# Editing an antibody against a Dyella DUF2281 protein

The antibody Fv in this study covered a patchwork of helix and loop on a DUF2281 domain-containing protein from Dyella. That surface mixed small nonpolar side chains, histidines and a tryptophan with several glutamates and arginines.

Target sequence: MDQDALYTKAVRLREILNDLSPSSEAAQTLLAAIGPLLERAISREVSAPLERHMPGGHMVWVEESLRDFPELEEAYAQFQNEILGGR

Starting Fv: VH: EVQLVQSGAEVKKPGASVKVSCKASGYTFTSYYIYWVRQAPGQGLEWIGEIKPSTGATNFNEKFKSRATLTVDTSTSTAYLELSSLRSEDTAVYYCARLSGDDYWGQGTLVTVSS VL: DIQMTQSPSSLSASVGDRVTITCKASQNIIKFLAWFQQKPGKAPKGLIYSANKLFSGVPSRFSGSGSGTDFTLTISSLQPEDFATYYCQQVFESPYTFGQGTKVEIK

All structures and binding effects described here were computed rather than measured. HC and LC mark the antibody's heavy and light chains, each numbered sequentially, and residues without a prefix belong to the target. Each design was built on and compared with the template, the best sequence so far.

## HC D102S and LC Y96R

HC D102S with LC Y96R was predicted to be neutral. In CDR-L3, LC Y96 had packed against H58, which the arginine only brushed, while HC 102 lost a marginal contact with E64. Neither contact appeared essential, and the template stayed.

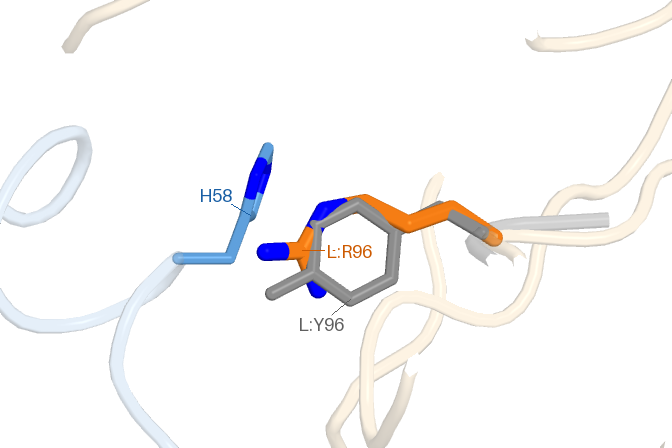
LC Y96R beside H58, with the old side chain gray, the new one orange and the target blue. Here and below, any dashes link polar atoms that lie close in one sampled model; only those that persist from model to model count as bonds in the text.

## LC F32H and V91S

Predicted binding was far weaker with LC F32H and V91S, and the pair was dropped. LC F32 in CDR-L1 had rested on T29, A33, G56 and M59, and LC V91 on H58. No reliable pose emerged, but making both side chains polar plausibly undermined this hydrophobic packing.

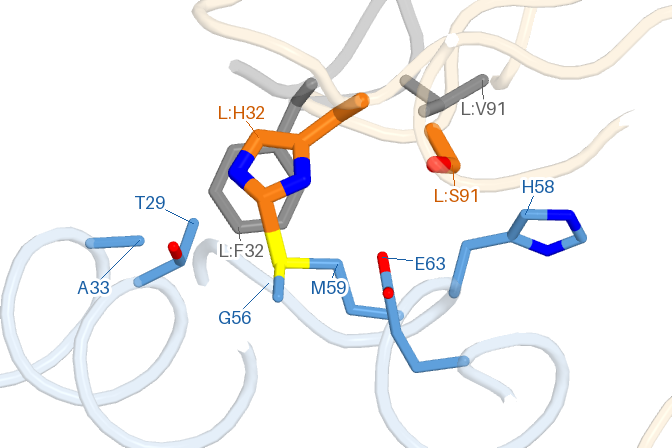
LC F32H and V91S with T29, A33, G56, H58 and M59.

## HC E50L, K52W and G101N with LC F32Y

Combining HC E50L, K52W and G101N with LC F32Y was expected to reduce affinity sharply, so none was kept. HC K52 in CDR-H2 had packed on W61 and formed a salt bridge with E73, which tryptophan cannot do. Without a dependable model of the complex, no single substitution could be blamed.

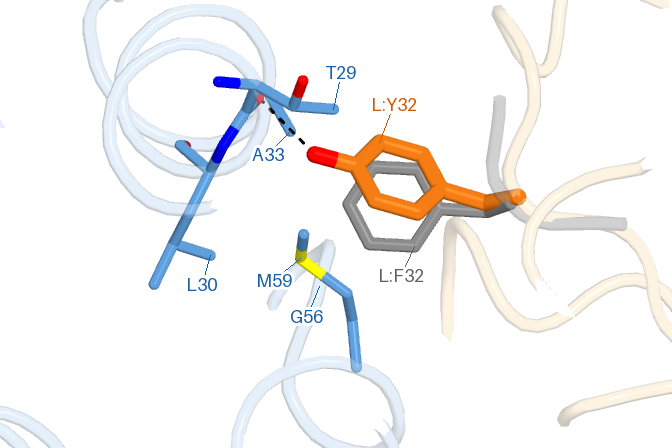
LC F32Y with T29, L30, A33, G56 and M59.

## HC S100A and LC K31L

HC S100A and LC K31L left predicted binding unchanged and were not adopted. E64 lost hydrogen bonds to HC S100 and the HC G101 backbone, and E25 lost its salt bridge with LC K31. These polar contacts may have gained little over contact with water.

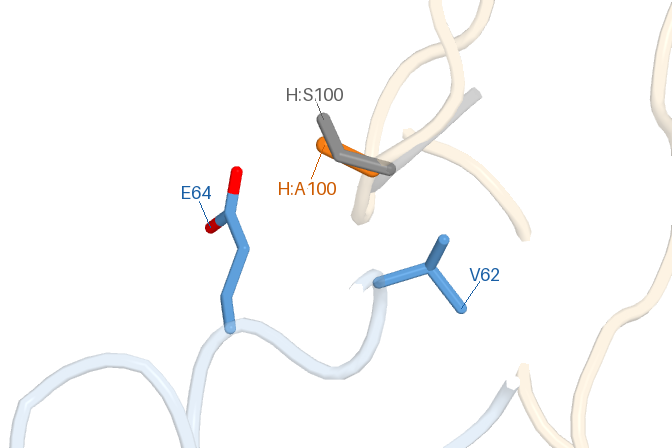
HC S100A near V62 and E64.

## HC T55D and G101S

Predicted binding improved with HC T55D and G101S, and this design became the template. In CDR-H3, the serine hydrogen-bonded to E64 where glycine had used its backbone. Nearby, HC L99 gained packing on H58 and V62, while HC Y35 left H58. The loop may have seated better, although HC D55 could have contributed despite having no stable contact.

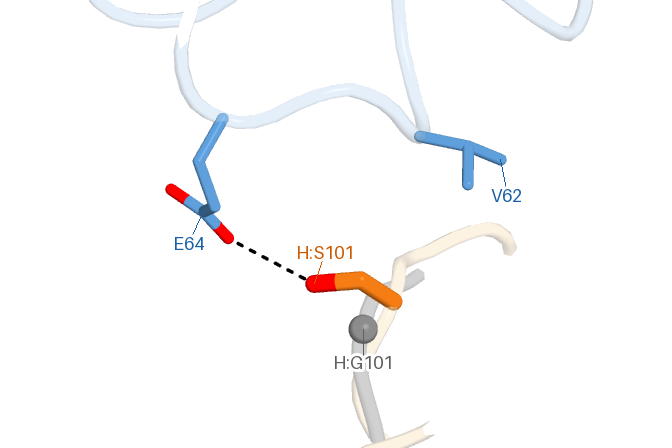
HC G101S near V62 and E64.

## HC L99P and LC Y96R

The pairing of HC L99P and LC Y96R was predicted to be deleterious and was discarded. Leucine had spanned H58, W61 and V62, whereas proline reached only V62. H58 also lost LC Y96 packing and an HC E50 hydrogen bond, though HC Y35 returned to it. Since LC Y96R had appeared in a neutral design, the compact, rigid proline was the likelier cause.

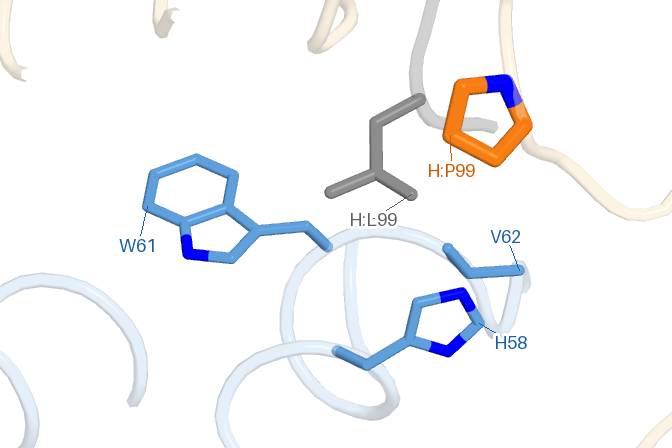
HC L99P with H58, W61 and V62.

## HC Y33K and A57S

HC Y33K with A57S was expected to enhance affinity greatly, and both entered the template. The CDR-H1 lysine packed on W61, as tyrosine had, while HC 57 made no lasting contact before or after. H58 actually lost its contacts with HC E50 and LC Y96, so the contacts did not explain the gain. Lysine can lay its hydrocarbon stem along a tryptophan, and its charge may have suited the nearby glutamates.

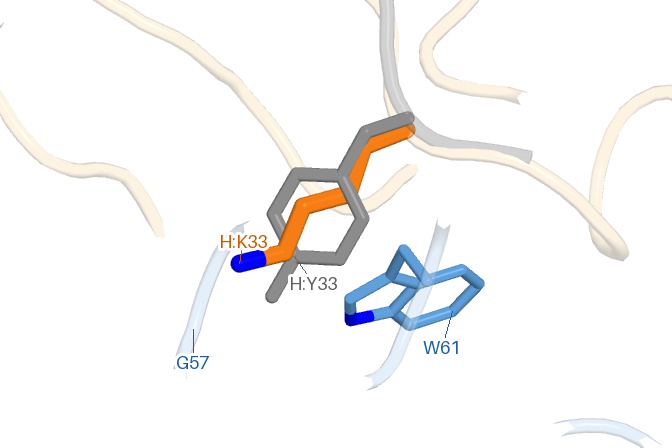
HC Y33K beside G57 and W61.

## HC S31A, Y32F and S100Y with LC S50A

With HC S31A, Y32F and S100Y plus LC S50A, predicted binding was much weaker, and the template stood. HC 31 and 32 kept their contacts with R67. The new HC Y100 packed on V62, E64 and R67, but HC L99 lost W61 and V62, suggesting that the bulky ring displaced its neighbor. LC A50 also gave up the serine's hydrogen bond to E63.

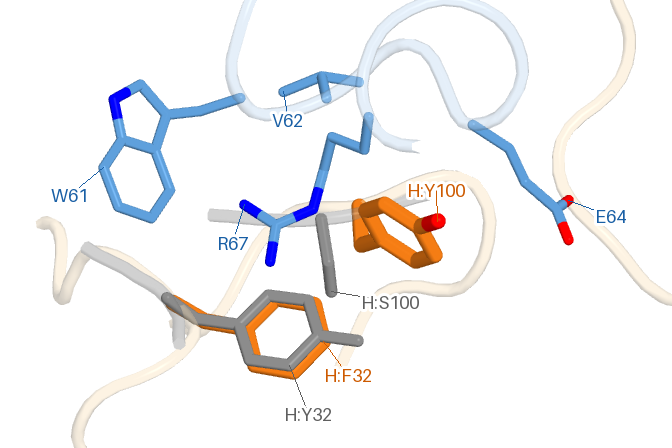
HC S100Y and Y32F with W61, V62, E64 and R67.

## HC L99F and D103A with LC N52S and F92L

HC L99F and D103A with LC N52S and F92L were predicted to be neutral together and were set aside. HC F99 retained H58 but lost W61 and V62, and LC E93 lost its salt bridge to R52. Perhaps offsetting this, LC L92 kept the packing on P55 and added a backbone hydrogen bond with G56, while HC S101 added one with V62. HC 103 and LC 52 stayed off the interface.

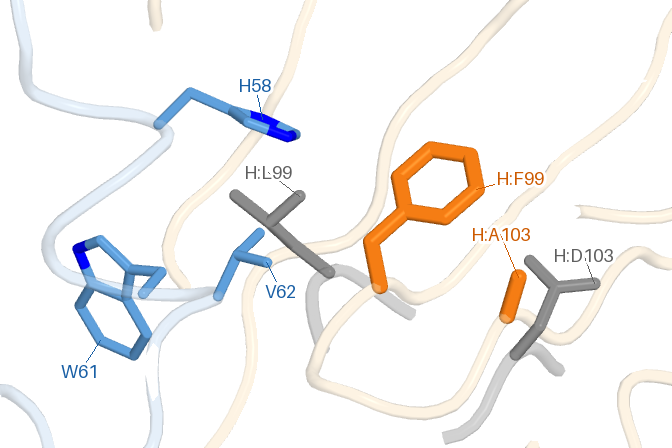
HC L99F and D103A with H58, W61 and V62.

## HC L99Y and D103S with LC F55Y and F92L

Predicted binding was stronger with HC L99Y and D103S plus LC F55Y and F92L, and all four joined the template. HC Y99 lost W61 but, unlike phenylalanine, held both H58 and V62. LC L92 again bonded to the G56 backbone, LC E93 shifted its packing from R52 to P55, and LC Y96 regained H58. Fuller coverage of this stretch may have helped, though the share of each substitution was unresolved. HC 103 and LC 55 made no persistent contact.

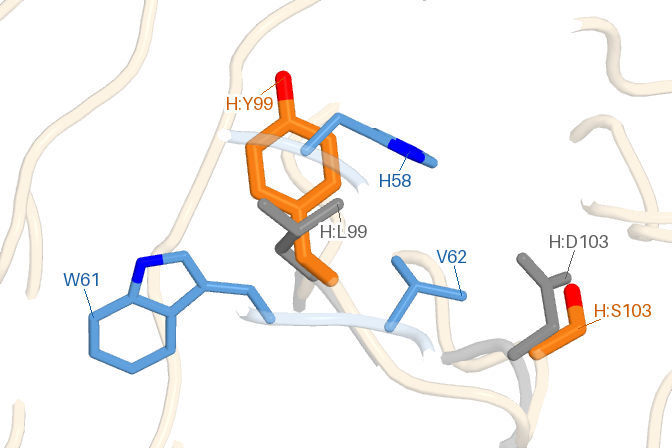
HC L99Y and D103S with H58, W61 and V62.

## HC S101Q and LC K31H

HC S101Q and LC K31H reduced predicted binding and were left behind. Replacing serine's hydrogen bond to E64, glutamine bonded to that residue's backbone and spread over V62, E63 and E64. Salt bridges from LC 31 to E25 and LC E93 to R52 disappeared. Both bridges had been lost separately in neutral designs, so the cause remained uncertain.

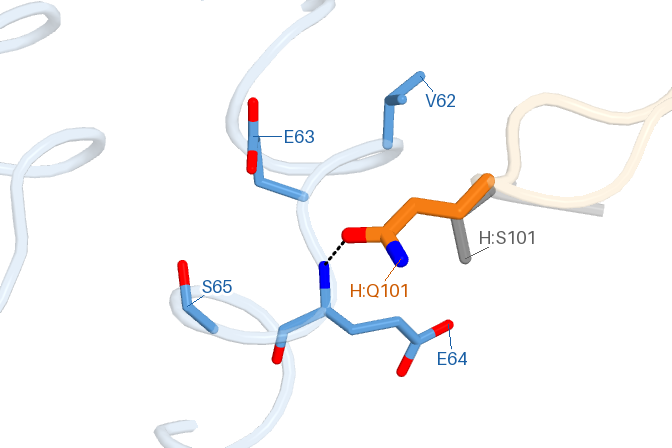
HC S101Q with V62, E63, E64 and S65.

## HC Y32N, N59H and Y99Q with LC K53Y

The set of HC Y32N, N59H and Y99Q with LC K53Y was expected to reduce affinity and was not retained. HC N32 only grazed R67, where tyrosine had packed, and HC H59 lost the hydrogen bond to H53. HC Q99 swapped V62 for W61, and LC Y53 traded the E63 salt bridge for a hydrogen bond to E25. The losses probably accumulated.

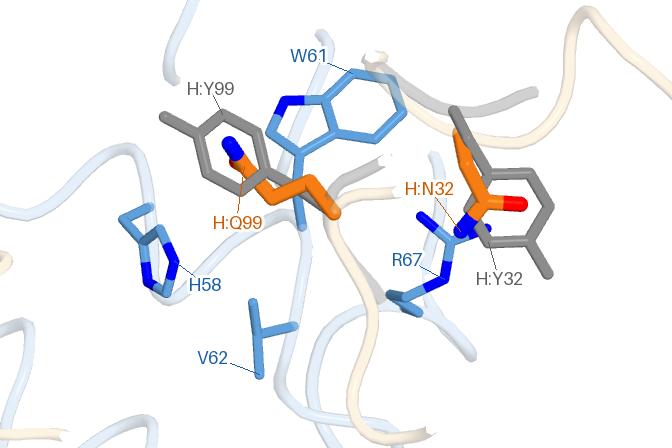
HC Y99Q and Y32N with H58, W61, V62 and R67.

## HC S31H and S101R

Predicted binding was unchanged by HC S31H and S101R, so the template remained. HC 31 bonded to R67 through its backbone, which histidine preserved. HC R101 packed on E64 in place of serine's hydrogen bond, but formed no salt bridge despite the opposite charges.

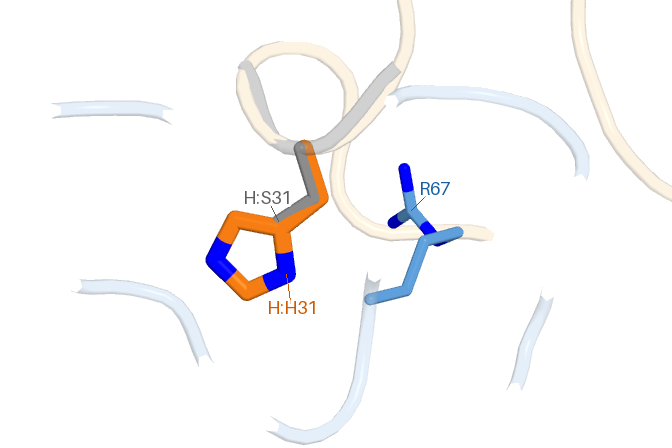
HC S31H beside R67.

## HC Y32L and LC L92S

HC Y32L and LC L92S were predicted to be strongly deleterious, and neither was kept. Leucine still packed on R67, but the neighboring HC S31 hydrogen bond vanished. LC S92 lost both the P55 packing and the G56 backbone bond, suggesting that serine was too small to hold CDR-L3 against this loop.

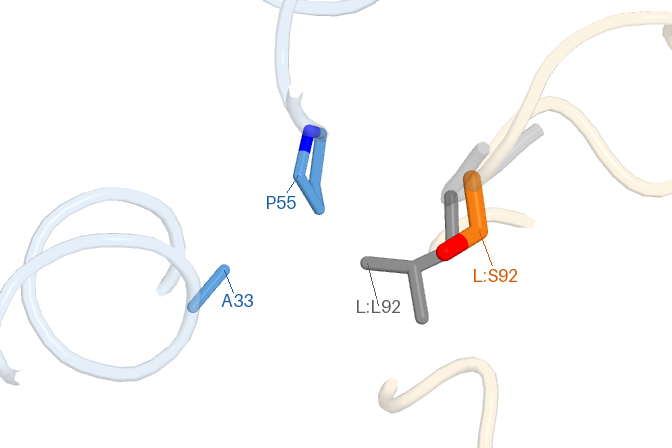
LC L92S with A33 and P55.

## HC Y32R and LC F32Y

Predicted binding was weaker for HC Y32R with LC F32Y, leaving the template in place. LC Y32 preserved phenylalanine's packing and added a hydrogen bond to the G56 backbone. HC R32 bonded to E64 and the W61 backbone, but put a positive charge beside R67, and HC N59 lost its hydrogen bond to H53. Repulsion, or the cost of burying a new hydroxyl, may have outweighed the added bonds.

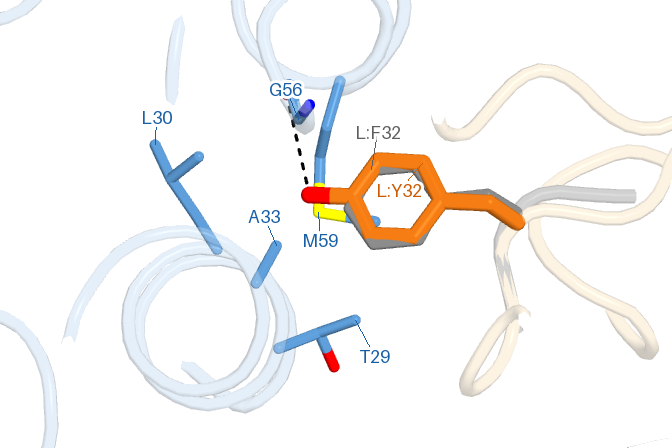
LC F32Y with T29, L30, A33, G56 and M59.

## What the target wants

The best design carried HC Y33K, T55D, A57S, L99Y, G101S and D103S with LC F55Y and F92L. Its interface was modelled with confidence, and its predicted binding was far stronger than the starting Fv's.

Final Fv: VH: EVQLVQSGAEVKKPGASVKVSCKASGYTFTSYKIYWVRQAPGQGLEWIGEIKPSDGSTNFNEKFKSRATLTVDTSTSTAYLELSSLRSEDTAVYYCARYSSDSYWGQGTLVTVSS VL: DIQMTQSPSSLSASVGDRVTITCKASQNIIKFLAWFQQKPGKAPKGLIYSANKLYSGVPSRFSGSGSGTDFTLTISSLQPEDFATYYCQQVLESPYTFGQGTKVEIK

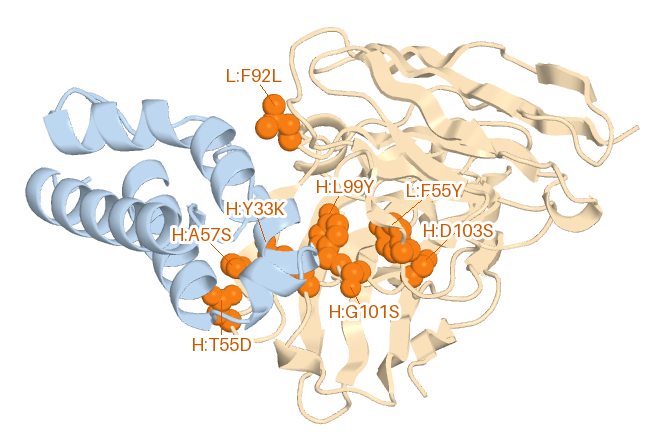
The final complex, with the target pale blue, the antibody pale orange and the changed side chains as orange spheres.

Substitutions always came in groups, so preferences at single positions remained inferences. The predictions favored close packing across the site: phenylalanine at LC 32 on the T29, A33 and M59 patch, leucine at LC 92 on P55, valine at LC 91 on H58, and tyrosine at HC 99 across H58 and V62. They also favored lysines at HC 33 and 52 against W61, the latter paired with E73, and tyrosine at HC 32 against R67. Among the polar contacts, the best design kept HC N59 on H53, LC S50 and K53 on E63, and HC S101 on E64, although arginine was tolerated there.

The predictions weighed against small polar residues at LC 91 and 92, proline at HC 99, a bulky ring at HC 100, and replacing either chain's residue 32, particularly with a positive charge beside R67. Extra hydrogen bonds alone did not reliably improve predicted binding.